# Mutating a nanobody against a Nocardioides protein

The target is the molybdenum cofactor oxidoreductase dimerisation domain-containing protein from Nocardioides.

Target sequence: MMTDAGLPQPSGCQPLDPRVAIDTAVEAREGRMCVLRGTACVHDATVAIVEVSTDGGESWHEATLTGPNEPAGPVEWEHPWVPEAPGVHTLLARATDSRGRRHDVGRDRLRVSRA

Starting nanobody, numbered sequentially along the chain: QVQLVESGGGLVQAGGSLRLSCAVSGRTSDYYLAGWFRQAPGKEREFVATIFWSSGTPLYADSVKGRFTISRDTAKNMVFLQMNSLKIEDTALYYCAVNPDPSRPNITDEEEYQYWGQGTQVTVSS

This is the structural model for those sequences.
């Protein structure tokens, strides 16, 4: 992995990286499928499960892990979702690692446009 | 209310196998986690395995990984623990436990499980 200056940079998780991050650079529309994506970082274990909430923690759904799952590397995940209402939705994501530890919840907001 | 009844314990020779069952009755099948804990004489109760109810994703203590398999039957509200290659140190009272609340912060900690069975004894002899 390379920096803007072309020098190698560490490709794994940095000590201060968020443990779970949600990519909200995505467009969402009421009634149409939106694929939520993000990463989970666990330095000393693999990721067992990532769960996503699109309703502020009222309900949770398992995301699909996509790509490599290695300690200290970002583990990518995705969750297809069909928003049922327009407006701002509170998105949460959380990871449980292979040792059973639950990590800090990633939180962000996403605007869903009207159908 | 929620009741858990374990079965399938007994006496088995080292290297043998047993299958534990846990019937969960009472309230809804909306469980978040269902798992197994065990307590050997003179020791604290320890985590063995848990399963995420919706997906069936399992998680195991290091001491049993590769030897034990947790599973569940959502239609019958049952949780199972297949125990293979049993060792003398697996001798314990095995408890089934359920946590219906996804807001709890830990999944291997016994305090996070709200409902418990009475336990079934597993004794492994040499």
């Amino acid at each position: 992995m390379m920096t803007d200056a072309g020098l190698p940079q560490p490709s794994g998780c940095q000590p201060l990286d968020p443990r779970v991050a949600i990519d909200t650079a995505v467009e969402a529309r009421e009634g149409r499928m939106c694929v939520l994506r993000g990463t989970a970082c666990v330095h000393d274990a693999t990721v067992a499960i990532v769960e996503v909430s699109t309703d502020g923690g009222e309900s949770w759904h398992e995301a699909t892990l996509t790509g490599p799952n290695e300690p200290a590397g970002p583990v990518e995940w995705e969750h297809p979702w069909v928003p049922e209402a327009p407006g701002v939705h509170t998105l949460l994501a959380r990871a449980t690692d292979s040792r059973g530890r639950r990590h800090d919840v990633g939180r962000d907001r996403l605007r869903v446009s009207r159908a | 209310q929620v009741q858990l009844v374990e079965s399938g314990g007994g006496l088995v020779q080292a290297g043998g196998s047993l299958r534990l069952s846990c019937a969960v009755s009472g309230r809804t099948s909306d469980y978040y986690l269902a798992g197994w804990f065990r307590q050997a004489p003179g020791k604290e109760r320890e985590f063995v395995a848990t399963i995420f109810w919706s997906s069936g994703t399992p998680l195991y203590a290091d001491s049993v990984k590769g030897r034990f398999t947790i599973s569940r039957d959502t239609a019958k509200n049952m949780v199972f623990l297949q125990m293979n290659s049993l060792k003398i140190e697996d001798t314990a009272l095995y408890y089934c436990a359920v946590n219906p609340d996804p807001s709890r912060p830990n999944i291997t900690d016994e305090e996070e499980y709200q409902y418990w069975g009475q336990g079934t004894q597993v004794t492994v002899s040499s």

Every structure and binding outcome described here is computed rather than measured.

## Step 1: F52M and T108N

According to the structural model, F52M with T108N decreases binding to the target. In the starting binder, Phe52 in CDR2 rests against target Ile49, while Thr108 in CDR3 only grazes target Gly100. The variant cannot be placed reliably, so a need for the aromatic ring is only a guess. Neither mutation is kept.

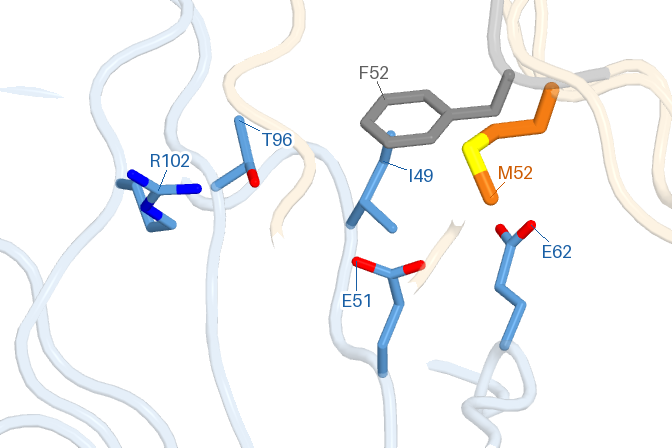
F52M near target Ile49 and Thr96, with the old side chain gray, the new one orange and target residues blue. In every panel, a dashed line is a polar contact in that particular model; the description keeps to bonds found in a majority of the models.

## Step 2: Y32R and P102D

With Y32R and P102D in place, predicted binding is stronger than for the starting design. Binder Pro102 in CDR3 lay against target Trp60; its replacement, Asp102, forms salt bridges with target Arg94 and Arg102. In CDR1, Arg32 trades tyrosine's hydrogen bonds for a salt bridge with target Glu51, but brings positive charge close to those same arginines.

Binder Pro105 also gains a backbone hydrogen bond with target Arg102. Charge pairing by Asp102 plausibly drives the gain, though it is not tested alone. Both mutations carry forward.

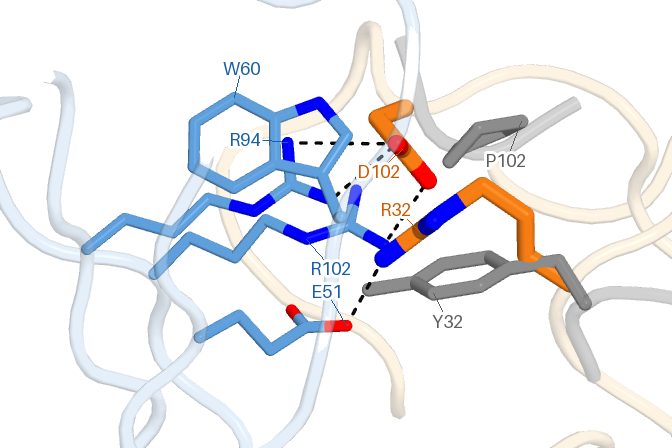
Y32R and P102D with target Glu51, Trp60, Arg94 and Arg102.

## Step 3: F52V and R104G

F52V and R104G are expected to make the nanobody bind worse. Binder Phe52 covered target Ile49 and Thr96, whereas the shorter valine scarcely reaches the surface. In CDR3, Gly104 loses the backbone hydrogen bond that Arg104 made to target Arg102. Poorer packing or a floppier loop could be responsible, and both mutations are dropped.

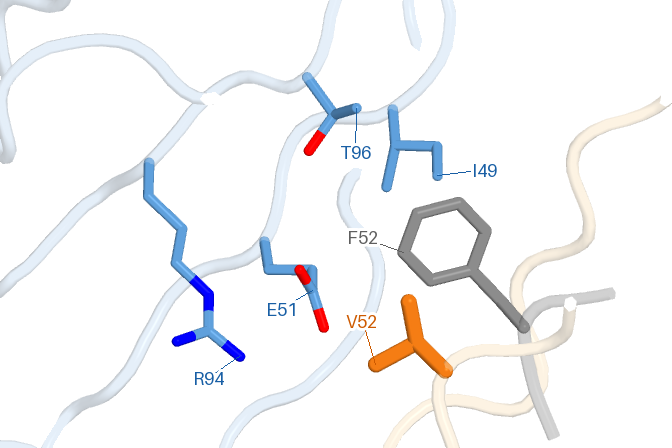
F52V with target Ile49, Glu51 and Thr96.

## Step 4: R32Y and P105R

In the model, R32Y with P105R increases binding. The binder's restored Tyr32 hydrogen-bonds to target Glu51 and Arg102, and may relieve repulsion from the target's arginines. Arg105 in CDR3 keeps proline's backbone hydrogen bond with target Arg102. Other contacts to that arginine shift: binder Ser103 gains a hydrogen bond, while binder Glu112 loses a salt bridge. This becomes the best design so far.

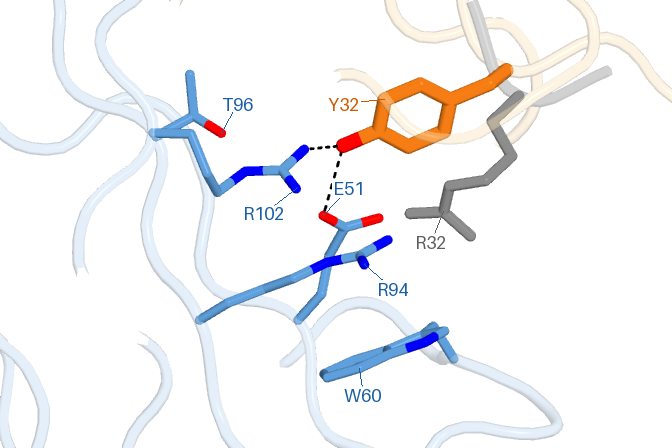
R32Y with target Glu51, Arg94 and Arg102.

## Step 5: P100V and I107F

With P100V and I107F in CDR3, computed binding is stronger than for the best design so far. Binder position 100 makes no lasting target contact before or after. Phe107 retains isoleucine's contact with target Thr96 and its backbone hydrogen bond with target Gly100, and now leans on target Arg102. Aromatic rings pair well with arginine, which may explain the gain, although Val100 could also alter the loop's shape. Both are kept.

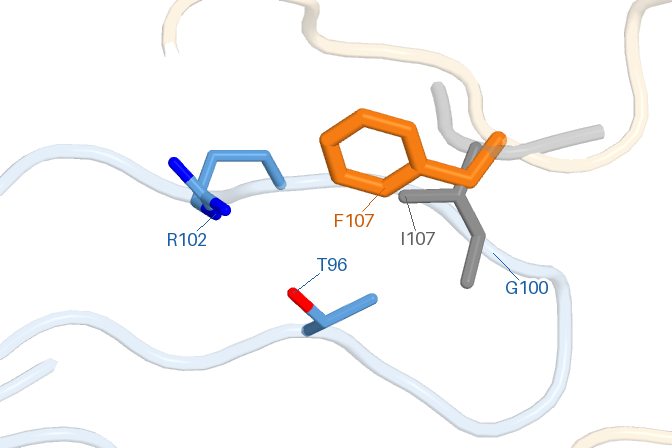
I107F with target Thr96, Gly100 and Arg102.

## Step 6: F52Y and R105M

F52Y and R105M are predicted to make the nanobody bind far worse. In the best design so far, binder Arg105 hydrogen-bonds to the backbone of target Arg102 and forms a salt bridge with target Asp104. Methionine cannot make that bridge, and tyrosine adds a hydroxyl to a ring that sits on target Ile49 and Thr96. No dependable pose emerges to separate these possible costs, and the pair is discarded.

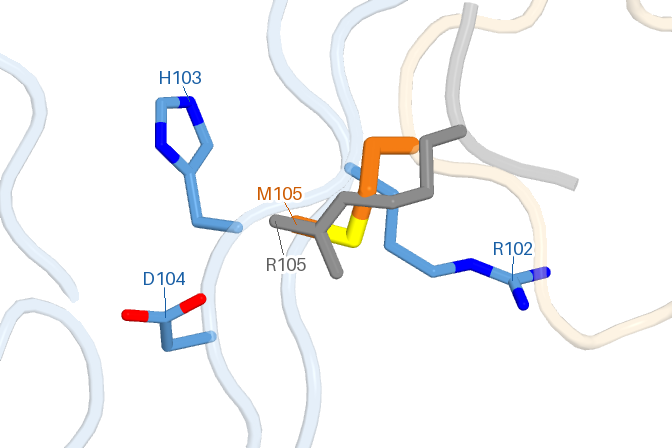
R105M with target Arg102, His103 and Asp104.

## Step 7: F52T, D102A and R104K

According to the model, F52T, D102A and R104K together greatly decrease binding. The binder gives up both the ring beside target Ile49 and the carboxylate paired with target Arg94. Binder Arg104 only brushed the target, so its change to lysine seems the least likely cause, but the variant's placement is too uncertain to tell. None is retained.

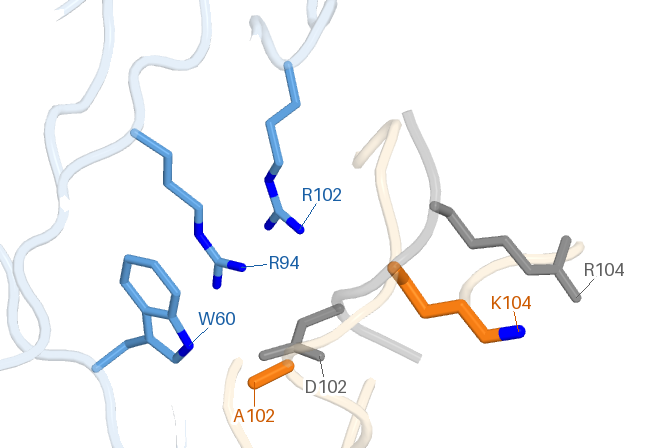
D102A and R104K with target Trp60, Arg94 and Arg102.

## Step 8: Y32W and T57K

With Y32W and T57K in place, predicted binding is far weaker. Tryptophan is bulkier than binder Tyr32 and lacks its hydroxyl for bonding to target Glu51 and Arg102. In CDR2, a long, charged lysine replaces the threonine that sat against target Ala48. Either might fit poorly, but the model settles on no trustworthy arrangement. The best design so far stands.

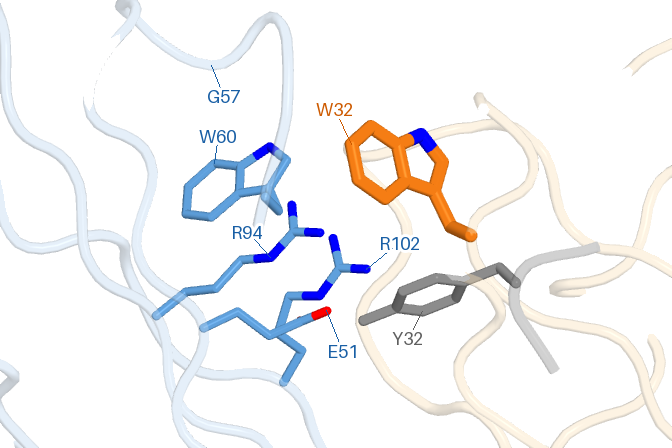
Y32W with target Glu51, Trp60, Arg94 and Arg102.

## Step 9: F52L and N106H

F52L and N106H are expected to make the nanobody bind much worse. Binder Leu52 still meets target Ile49 but no longer reaches target Thr96. His106 in CDR3, like the asparagine before it, only skims target Gly100 and Arg101. Phenylalanine's broad face may span this strand surface better, although the contact changes are modest for so large a drop. Both mutations are dropped.

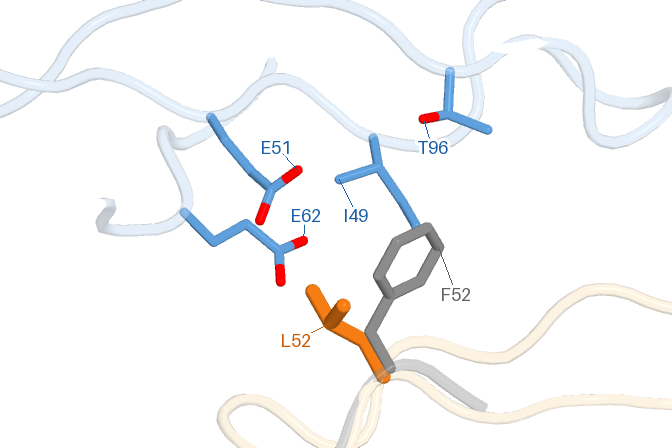
F52L with target Ile49 and Thr96.

## Step 10: S55Y and D102W

The model indicates that S55Y with D102W decreases binding. In CDR2, Ser55 hydrogen-bonded to target Glu62; Tyr55 bonds to target Glu51 instead and spreads over target Ile49, His61 and Glu62. Binder Trp102 keeps the backbone hydrogen bond to target Arg102 but loses the salt bridge with target Arg94. The lost charge pair may outweigh the added packing. Neither is kept.

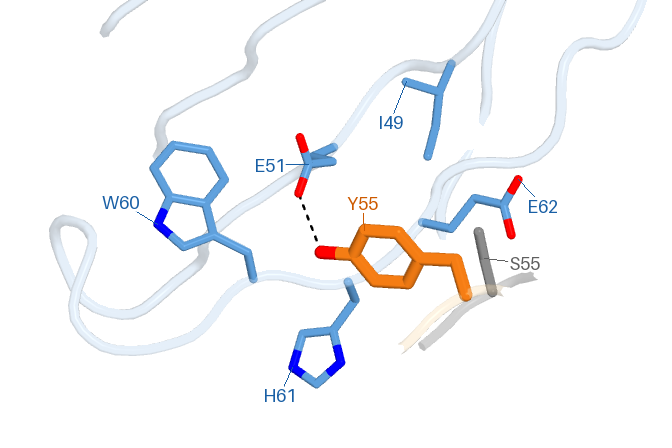
S55Y with target Ile49, Glu51, His61 and Glu62.

## Step 11: R104W and F107E

With R104W and F107E, modelled binding is far weaker than for the best design so far. The nanobody docks differently, with its Trp104 against target Trp60 and His61. Binder Glu107 forms salt bridges with target Arg94 and Arg102, but lies near the like-charged target Glu51 and loses phenylalanine's contacts with target Thr96 and Gly100. The new bridges apparently cannot make up for the old fit, and the pair is discarded.

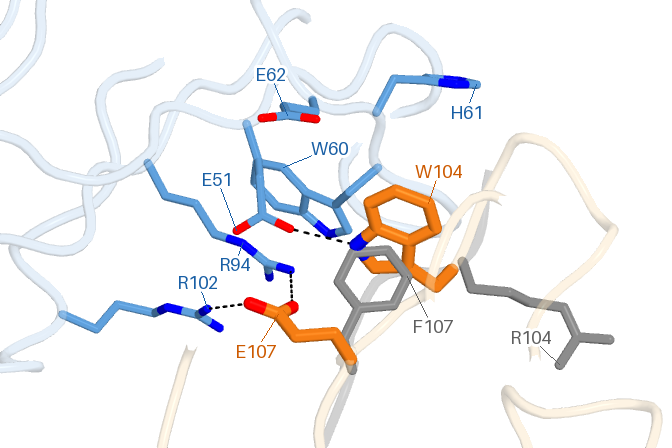
R104W and F107E near target Glu51, Trp60, Arg94 and Arg102, with the old binder laid onto the new pose.

## Step 12: Y32L and L59I

Y32L and L59I are predicted to leave the nanobody binding about as well as before. Binder Leu32 has none of tyrosine's steady contacts, while in CDR2 Ile59 meets target Ala48 and Gly100 instead of Ser98. Binder Asp102 gains a salt bridge with target Arg102, which may offset the lost hydrogen bonds. Tyr32 thus seems replaceable in this setting, but the best design so far is unchanged.

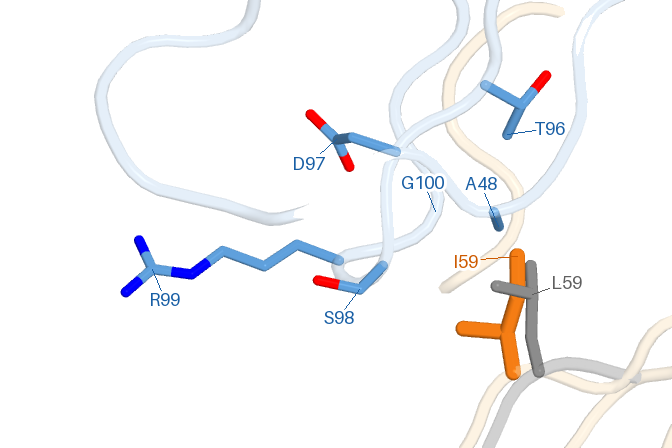
L59I with target Ala48, Ser98 and Gly100.

## Step 13: T57I and L59Y

According to the structural model, T57I with L59Y sharply decreases binding. Binder Thr57 and Leu59 rested on target Ala48 and Ser98, respectively. Enlarging both may crowd this side of CDR2, though the variant has no reliable pose to confirm it. Neither carries forward.

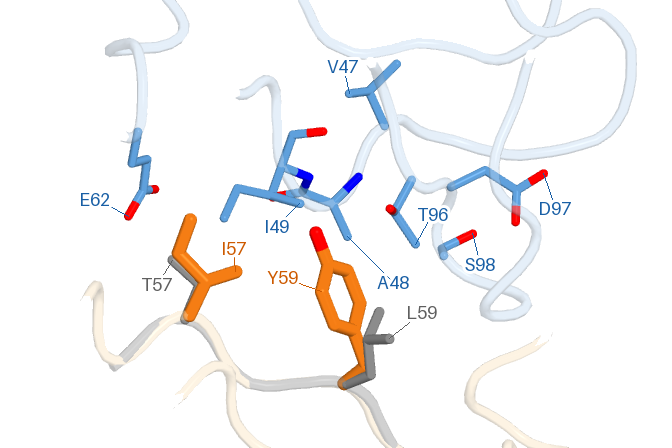
T57I and L59Y near target Ala48, Ile49 and Ser98, with the variant laid onto the earlier design's pose.

## Step 14: S54R, T57V and E111R

With S54R, T57V and E111R in place, predicted binding is stronger than for the best design so far. Binder Val57 keeps threonine's size and its contact with target Ala48, and swapping a hydroxyl for a methyl may suit that nonpolar partner. Arg54 in CDR2 just reaches target Trp60, position 111 in CDR3 still has no steady contact, and binder Ser55 loses its hydrogen bond to target Glu62. These contacts do not clearly explain the gain. All three mutations are kept.

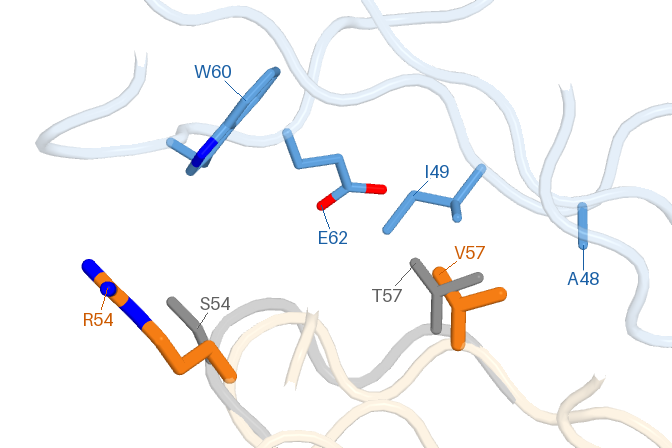
T57V and S54R with target Ala48, Trp60 and Glu62.

## Step 15: V57S and D102S

V57S and D102S are expected to make the nanobody bind far worse. Binder Ser57 hardly reaches target Ala48, where valine sat closely. Binder Ser102 preserves the backbone hydrogen bond to target Arg102 but loses both packing and the salt bridge with target Arg94. Either loss could account for the drop, and neither mutation is kept.

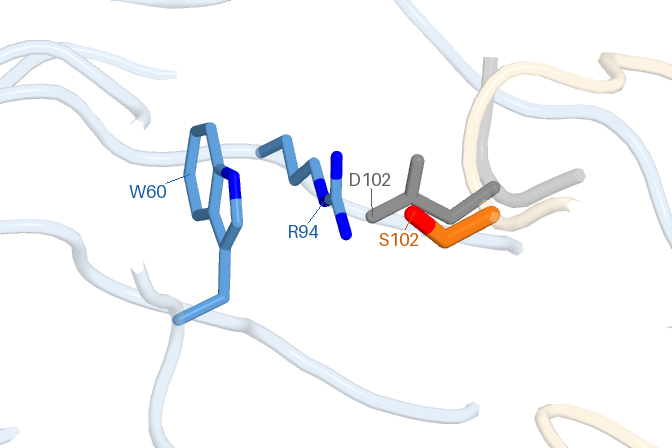
D102S with target Trp60 and Arg94.

## The final design and what the target wants

The best design overall comes from step 14 and carries S54R, T57V, P100V, P102D, P105R, I107F and E111R. It is predicted to bind far better than the start, with a confidently modelled interface.

Final sequence: QVQLVESGGGLVQAGGSLRLSCAVSGRTSDYYLAGWFRQAPGKEREFVATIFWRSGVPLYADSVKGRFTISRDTAKNMVFLQMNSLKIEDTALYYCAVNVDDSRRNFTDEREYQYWGQGTQVTVSS

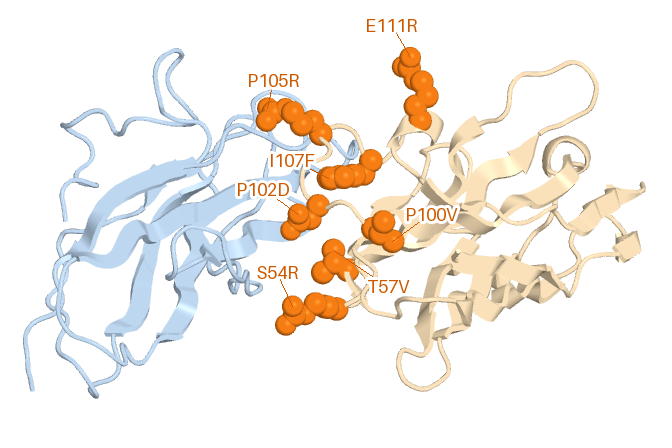
The final complex, with the target pale blue, the binder pale orange and side chains that differ from the start as orange spheres.

Because mutations always come in groups here, preferences at single positions are inferences. In CDR3, the predictions favor an acidic Asp102 facing target Arg94, a basic Arg105 reaching target Asp104, and an aromatic Phe107 against target Thr96 and Arg102. Backbone hydrogen bonds to target Gly100 and Arg102 help anchor this loop.

In CDR2, they favor Phe52 across target Ile49 and Thr96, and a compact, branched residue such as Val57 on target Ala48. Binder Ser55 and Leu59 add contacts with target Glu62 and Ser98. In CDR1, uncharged Tyr32 suits the mixed charges of target Glu51 and Arg102, though leucine is tolerated alongside L59I.

The predictions disfavor every variant that replaces binder Phe52 or Asp102, as well as those with lysine, isoleucine or serine at binder position 57 or with Trp32, Met105 or Glu107. They also caution against adding bulk or salt bridges at the expense of established contacts.